# Stepwise substitutions in a nanobody against a DUF1292 protein

The target was a DUF1292 domain-containing protein from Eubacteriales.

Target sequence: MEKIKFKIEGSEEFDEFFVLASTVVAGCTYLLVTEDEEGDSDCYILLEKTSENMDEIAYEIVEDEVTLGSLSKIFEELIDDISIEQ

Starting nanobody, numbered sequentially: EVQLLESGGGLVQPGGSLRLSCAASGRSLSLFILAWFRQAPGKERELVSEIGIRNHANYADSVKGRFTISRDNSKNTLYLQMNSLKPEDTAVYYCNAKFRLAPLKGDYWGQGTLVTVSS

In silico complex, binder last:
Amino acid sequence: MEKIKFKIEGSEEFDEFFVLASTVVAGCTYLLVTEDEEGDSDCYILLEKTSENMDEIAYEIVEDEVTLGSLSKIFEELIDDISIEQ
Amino acid sequence: EVQLLESGGGLVQPGGSLRLSCAASGRSLSLFILAWFRQAPGKERELVSEIGIRNHANYADSVKGRFTISRDNSKNTLYLQMNSLKPEDTAVYYCNAKFRLAPLKGDYWGQGTLVTVSS
């Protein structure tokens, strides 16, 4: 599983997460990530942001309940597809 | 929201086998951490086995090598294969599903299924 470092928008610190899946919805890139490589801990959905500094990629944690509900259904299908292939 | 229904419990002799199932309705379990817990009379509920989103399985020391946890996301079902059963495995077994997509959280339990291991 791929580990990435990135800056959460509104944070001065970089965070590390493992990417479980990604998708593009209405031109926006979203990542399903977890703190633990084995997937035994909390998950987050990140929205990829365009930074004013073009050398940096920033992410925002998606916290809106309606948006999380919609995106979680998409990611549930993506994860199911991976499990089926195994 | 999420409803969990266990089945497969019953009376079995020592050395026997049972397979527990936990069928979920209302929501896909694909992003849930799933577990089996058990509670014997007069004891606290204890974790038996846990399986993560990426199918990493953990077991209590008392059941390692005898029990196997698995999940089938296409059937929205969690399983526990119990082999080489012992009297000390007698308990009500509970299905548990934890959803941790921060800040959303959920923790759901089934009603339990009784397993009795007795000669």

None of these binders was made or assayed; all structures and binding effects are predictions.

## Step 1: Leu31Gln and His56Trp

Carrying glutamine in place of Leu31 and tryptophan in place of His56, the nanobody was predicted to bind much more weakly than the start, which remained the running best. In CDR1, Leu31 had rested against target helix residues Ser72, Glu76 and Ile79. In CDR2, His56 had hydrogen-bonded to target Glu38 and Asp40. The variant had no reliable pose, so its contacts were unknown.

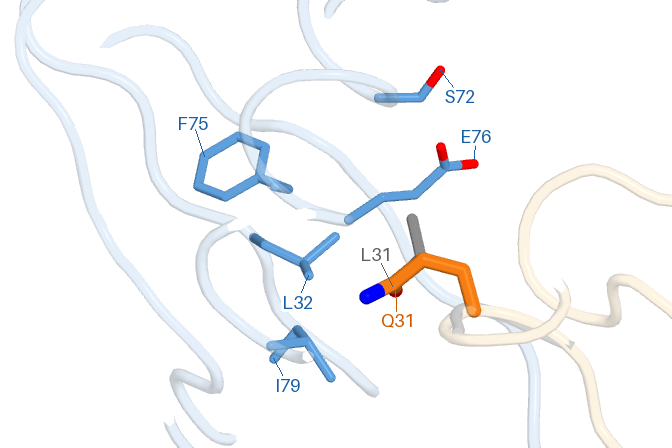
Glutamine (orange) in place of Leu31 (gray), overlaid on the earlier pose, with target Ser72, Glu76 and Ile79 (blue). Each close-up shows one of several predicted models, with close polar atoms joined by dashes; the description keeps to bonds found in a majority of the models.

## Step 2: Arg27Asp and Leu101Lys

The variant with aspartate in place of Arg27 and lysine in place of Leu101 performed far worse in the prediction and could not be placed confidently. Aspartate would probably repel target Glu76, Arg27's salt-bridge partner. Lysine would bring charge into the largely hydrophobic site of CDR3's Leu101, formed by target Cys43, Tyr44, Ile45 and Leu68.

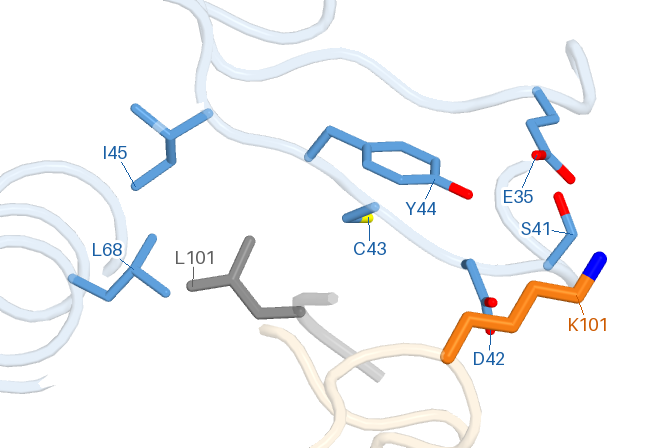
Lysine in place of Leu101, overlaid near target Cys43, Tyr44, Ile45 and Leu68.

## Step 3: Ser30Arg and Leu31Phe

Applied to the running best, arginine in place of Ser30 and phenylalanine in place of Leu31 disfavored predicted binding. No dependable pose emerged, but serine's hydrogen bond to target Asp80 may have been lost, or the rigid ring may have fitted the helix poorly.

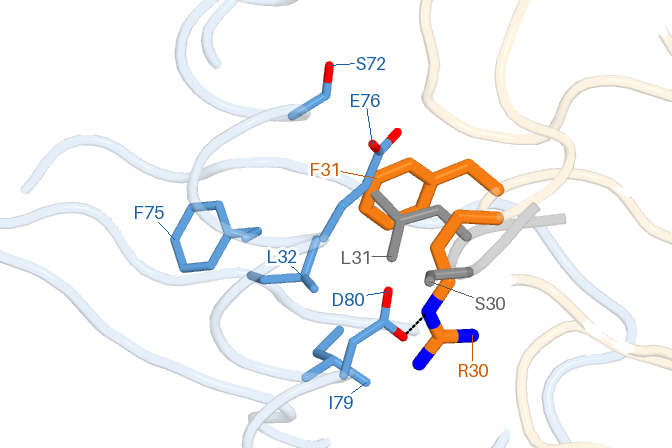
Arg30 and Phe31 substitutions, with target Glu76, Ile79 and Asp80.

## Step 4: Arg100Pro and Pro103Tyr

With proline in place of Arg100 and tyrosine in place of Pro103, the complex was expected to be far less stable, and its geometry was uncertain. Arg100 had shared a backbone hydrogen bond with target Cys43, while Pro103 had touched target Glu63 and Leu68. Proline restricts the backbone and lacks an amide hydrogen, so relocating it plausibly distorted CDR3.

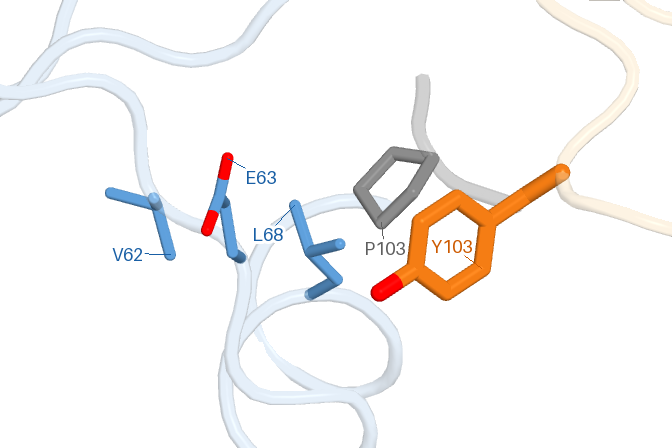
Tyrosine in place of Pro103, overlaid near target Glu63 and Leu68.

## Step 5: Leu31Asp and Ile53Ser

Aspartate in place of Leu31 and serine in place of Ile53 gave much looser predicted binding, without a trustworthy pose. Ile53 in CDR2 had only grazed target Gly39 and Cys43, making an acid beside target Glu76 the more obvious suspect.

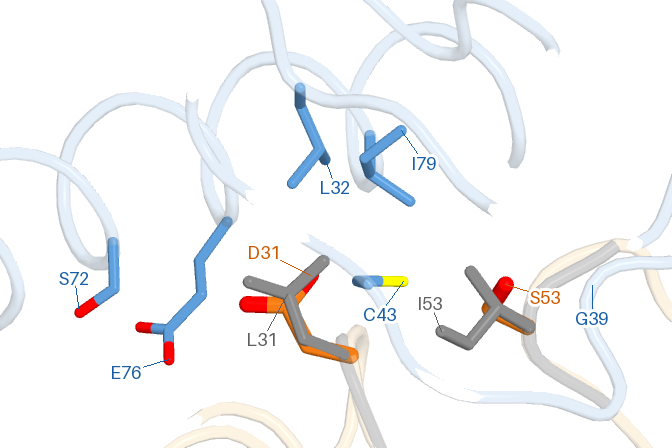
Asp31 and Ser53 substitutions, overlaid near target Gly39, Cys43 and Glu76.

## Step 6: Gly52Ala and Leu104Phe

With alanine in place of Gly52 and phenylalanine in place of Leu104, modelled recognition was about the same, and neither was kept. Position 52 still made only glancing contact. Phenylalanine met target Glu65 and Leu68 as leucine had, suggesting room for a larger hydrophobic group. Elsewhere, Arg100 gained a salt bridge to target Asp40, and Pro103 lost target Leu68.

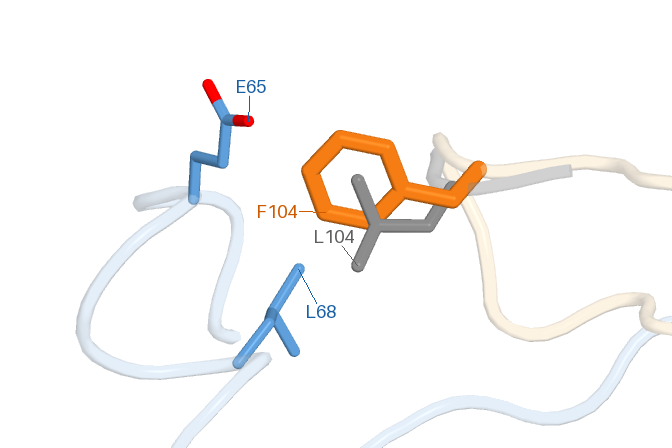
Phenylalanine in place of Leu104, with target Glu65 and Leu68.

## Step 7: Leu31Val and His56Val

Carrying valine in place of both Leu31 and His56, the nanobody was predicted to be a much weaker binder, with no clear placement. Valine reaches less far than leucine and cannot reproduce histidine's side-chain hydrogen bonds, so both sites may have suffered.

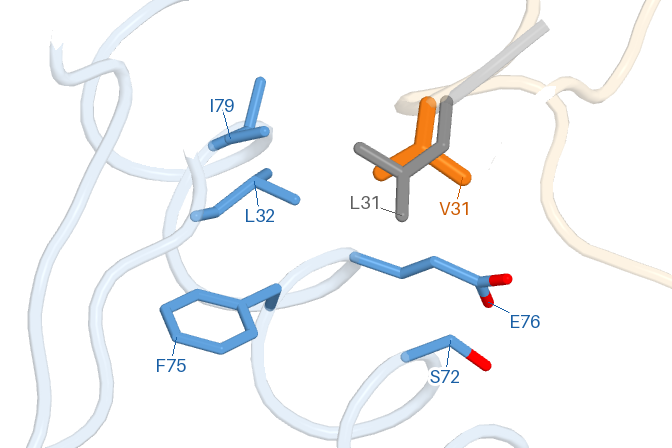
Valine in place of Leu31, with target Ser72, Glu76 and Ile79.

## Step 8: Ser30Arg and Arg100Met

The variant with arginine in place of Ser30 and methionine in place of Arg100 was computed to perform on par with the running best, and was set aside. Arg30 touched target Ile79 instead of Glu76 and Asp80, while Met100 preserved the backbone bond to target Cys43. Tolerance of Arg30 here cast suspicion on Phe31 in step 3.

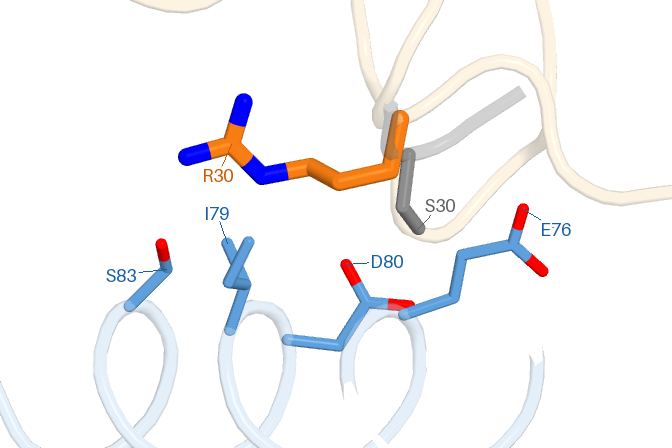
Arginine in place of Ser30, with target Ile79 and Asp80.

## Step 9: Arg27Tyr and Arg54Tyr

Tyrosine in place of both Arg27 and Arg54 disfavored modelled binding and left the pose unresolved. Arg54 in CDR2 had lain against target Met1, Leu20 and Glu38. Removing two positive charges probably reduced attraction to this acidic target.

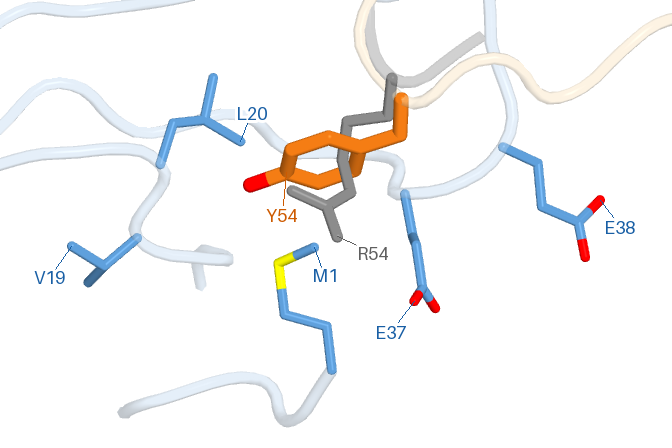
Tyrosine in place of Arg54, with target Met1, Leu20 and Glu38.

## Step 10: Leu31Asp and Ile53Pro

Once the binder acquired aspartate in place of Leu31 and proline in place of Ile53, the predicted complex was far less stable and poorly defined. As in step 5, charge replaced a hydrophobic helix contact, and proline may also have strained CDR2.

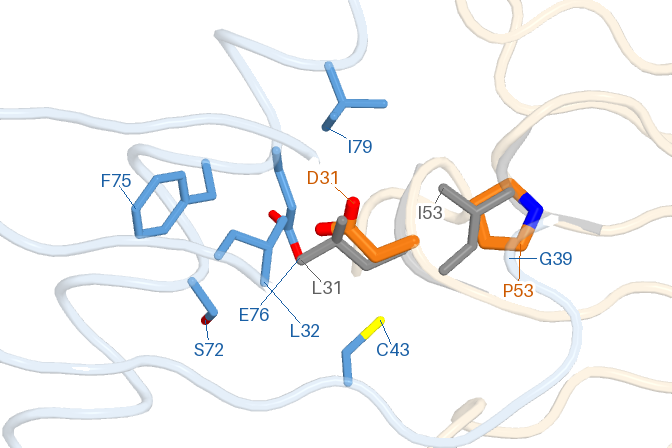
Asp31 and Pro53 substitutions, overlaid near target Gly39, Cys43 and Glu76.

## Step 11: Leu31Val and Asn55Lys

Valine in place of Leu31 and lysine in place of Asn55 made computed binding much looser, with no convincing pose. Asn55 had lacked any steady target contact, which pointed toward the shortened residue 31, though an effect of lysine remained possible.

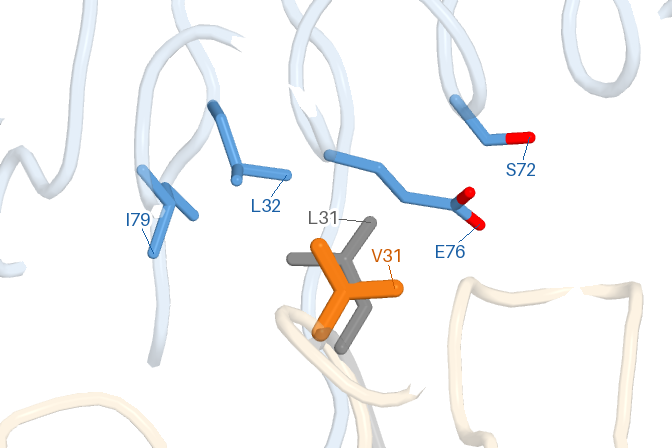
Valine in place of Leu31, with target Leu32, Ser72 and Ile79.

## Step 12: Ile53Thr and Arg54Tyr

With threonine in place of Ile53 and tyrosine in place of Arg54, predicted recognition was poorer. New contacts could not be assigned, but the result echoed step 9, consistent with a flexible, positive side chain suiting the area around target Glu38.

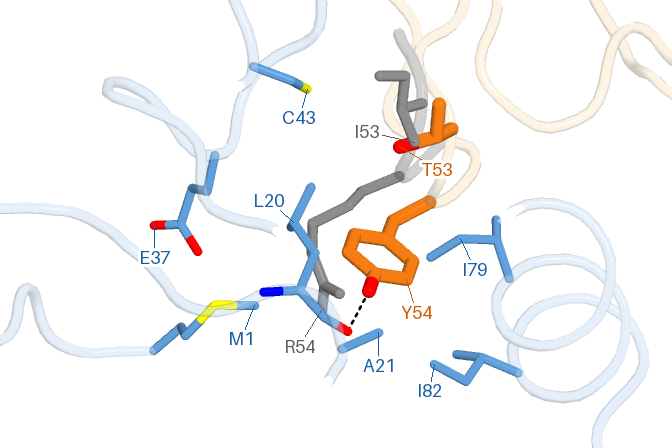
Thr53 and Tyr54 substitutions, with target Met1, Leu20 and Glu37.

## Step 13: Leu31Thr and His56Arg

Carrying threonine in place of Leu31 and arginine in place of His56, the binder was expected to be much weaker, and its position was uncertain. Any attraction between arginine and the acidic target loop apparently could not offset losing leucine's packing or histidine's bonding geometry.

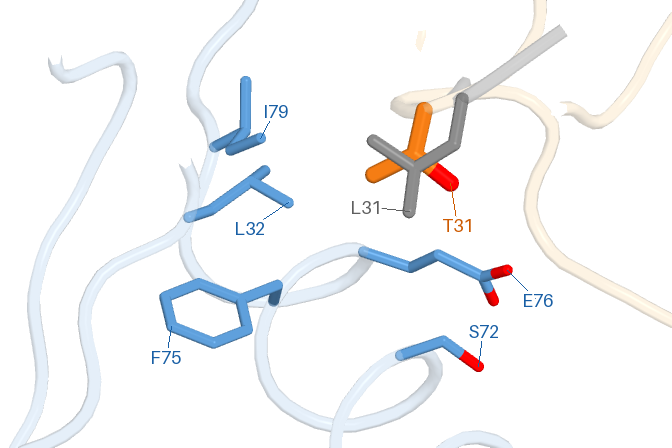
Threonine in place of Leu31, with target Ser72, Glu76 and Ile79.

## Step 14: Arg54Ile and Leu101Tyr

The variant with isoleucine in place of Arg54 and tyrosine in place of Leu101 performed far worse in modelling and lacked a reliable pose. Isoleucine removed a charge near target Glu38, and tyrosine may have been too bulky for leucine's site.

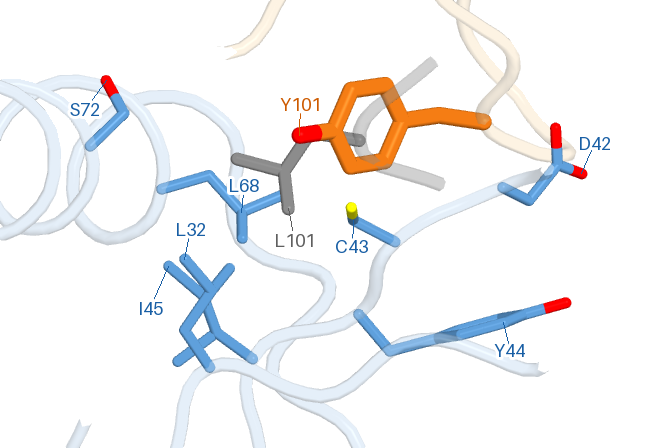
Tyrosine in place of Leu101, overlaid near target Tyr44, Ile45 and Leu68.

## Step 15: Gly52Ser and Arg100Met

Serine in place of Gly52 and methionine in place of Arg100 favored predicted binding, and this variant became the running best. Where glycine had merely brushed the target loop, Ser52 hydrogen-bonded to its Glu38 backbone and packed against its Gly39 and Asp40. Met100 kept the backbone bond to target Cys43 and added contact with target Ser41.

Elsewhere, Arg54 gained a hydrogen bond to the target's Glu37 backbone and Leu101 reached target Ser72, although Leu31 lost target Ile79. Since the pairs containing Ala52 or Met100 had been neutral, serine's hydroxyl was a plausible contributor, but it was never tried alone.

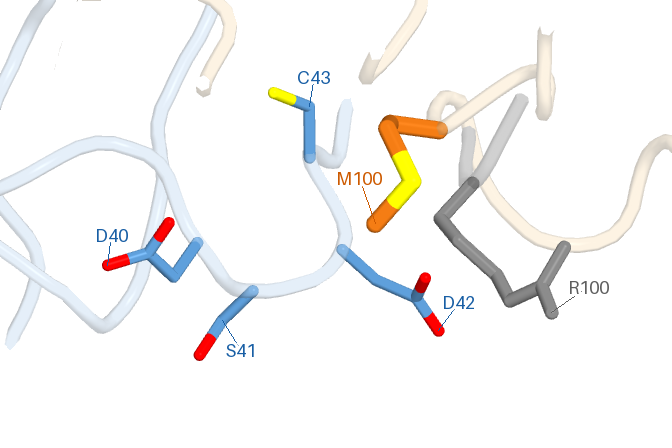
Methionine in place of Arg100, with target Ser41, Asp42 and Cys43.

## Step 16: Ile33Ala and Ala102Ser

With alanine in place of Ile33 and serine in place of Ala102, the complex was predicted to be more stable, and both were carried forward. Position 33 gave up its contact with target Asp40, and Ile53 lost target Gly39. Ser102, like alanine, lay against target Asp42 and Tyr44 and bonded backbone to backbone with target Cys43. These contacts did not explain the gain.

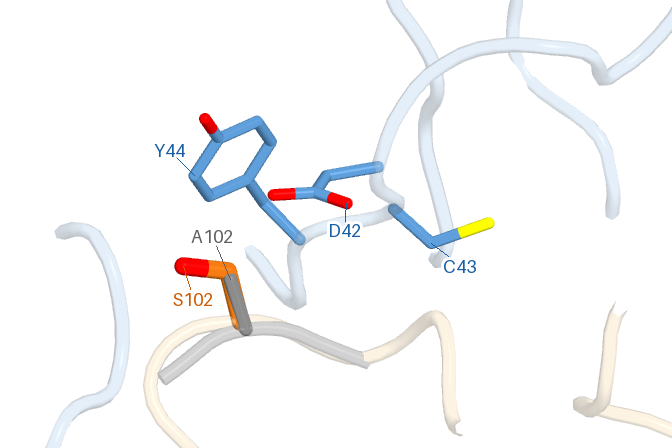
Serine in place of Ala102, with target Asp42, Cys43 and Tyr44.

## Step 17: Ser30Tyr and Leu31Phe

Tyrosine in place of Ser30 and phenylalanine in place of Leu31 gave looser computed binding than the new running best. The rings reached target Ile79 and Leu32, respectively, but position 30's hydrogen bond to target Asp80 disappeared. Ser28 and Leu101 also lost contacts with the target helix, suggesting that the added bulk disturbed the surrounding fit.

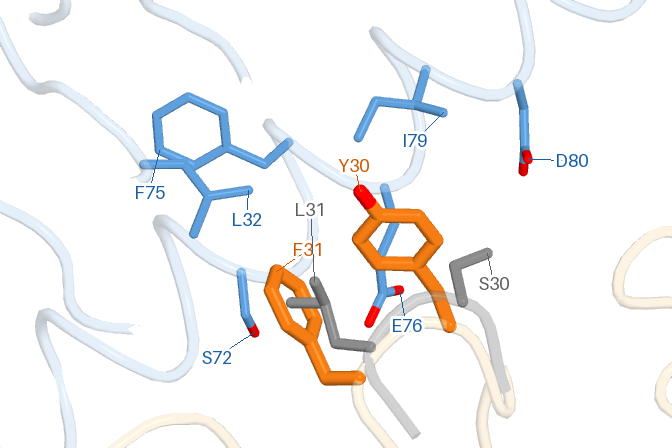
Tyr30 and Phe31 substitutions, with target Leu32, Ile79 and Asp80.

## Step 18: Arg54Asn and Leu101Ala

With asparagine in place of Arg54 and alanine in place of Leu101, modelled recognition was far poorer, and no pose was dependable. Alanine probably left the hydrophobic site underfilled, while asparagine may have fallen short of the target's Glu37 backbone.

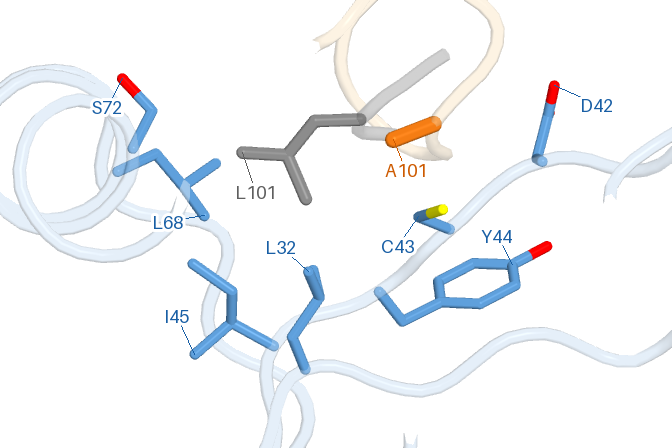
Alanine in place of Leu101, overlaid near target Tyr44, Ile45 and Leu68.

## Step 19: Ser30Thr and Met100Arg

Carrying threonine in place of Ser30 and arginine in place of Met100, the nanobody was predicted to bind about as well as the running best, which stayed unchanged. Thr30 retained the hydrogen bond to target Asp80 and added packing against target Ile79. Arg100 formed a salt bridge with target Asp42 and kept the backbone bond, which may have mattered more than either side chain.

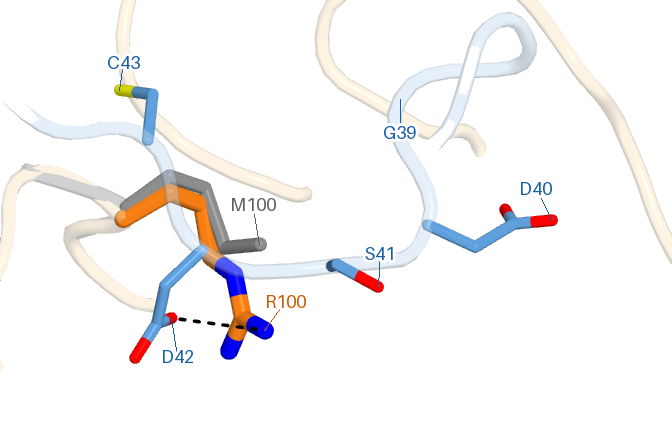
Arginine in place of Met100, with target Asp40, Asp42 and Cys43.

## The resulting design

The best design came from step 16 and carried Ala33, Ser52, Met100 and Ser102. It was predicted to bind far better than the start, with moderate confidence in its modelled interface.

Final sequence: EVQLLESGGGLVQPGGSLRLSCAASGRSLSLFALAWFRQAPGKERELVSEISIRNHANYADSVKGRFTISRDNSKNTLYLQMNSLKPEDTAVYYCNAKFMLSPLKGDYWGQGTLVTVSS

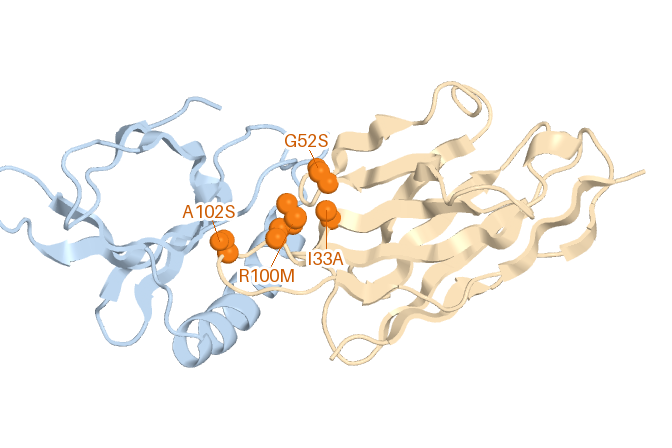
The final complex, with the target pale blue, the binder pale orange and substituted side chains as orange spheres.

## What the predictions favored

Because substitutions came in pairs, preferences at single positions were inferred. Along the target helix, the predictions favored a binder with positive Arg27, a small hydroxyl-bearing residue at 30 (though arginine was once tolerated) and leucine at 31. At the acidic target loop, they favored hydrogen bonding from binder Ser52, Arg54 and His56.

In CDR3, they favored leucine at 101 and backbone pairing with target Cys43 from positions 100 and 102. Methionine or arginine served at 100, and leucine or phenylalanine at 104, while Ser102 helped as a pair with Ala33. The changes to avoid were replacing binder Leu31, Leu101 or His56, removing the positive charge at 27 or 54, and moving proline from 103 to 100.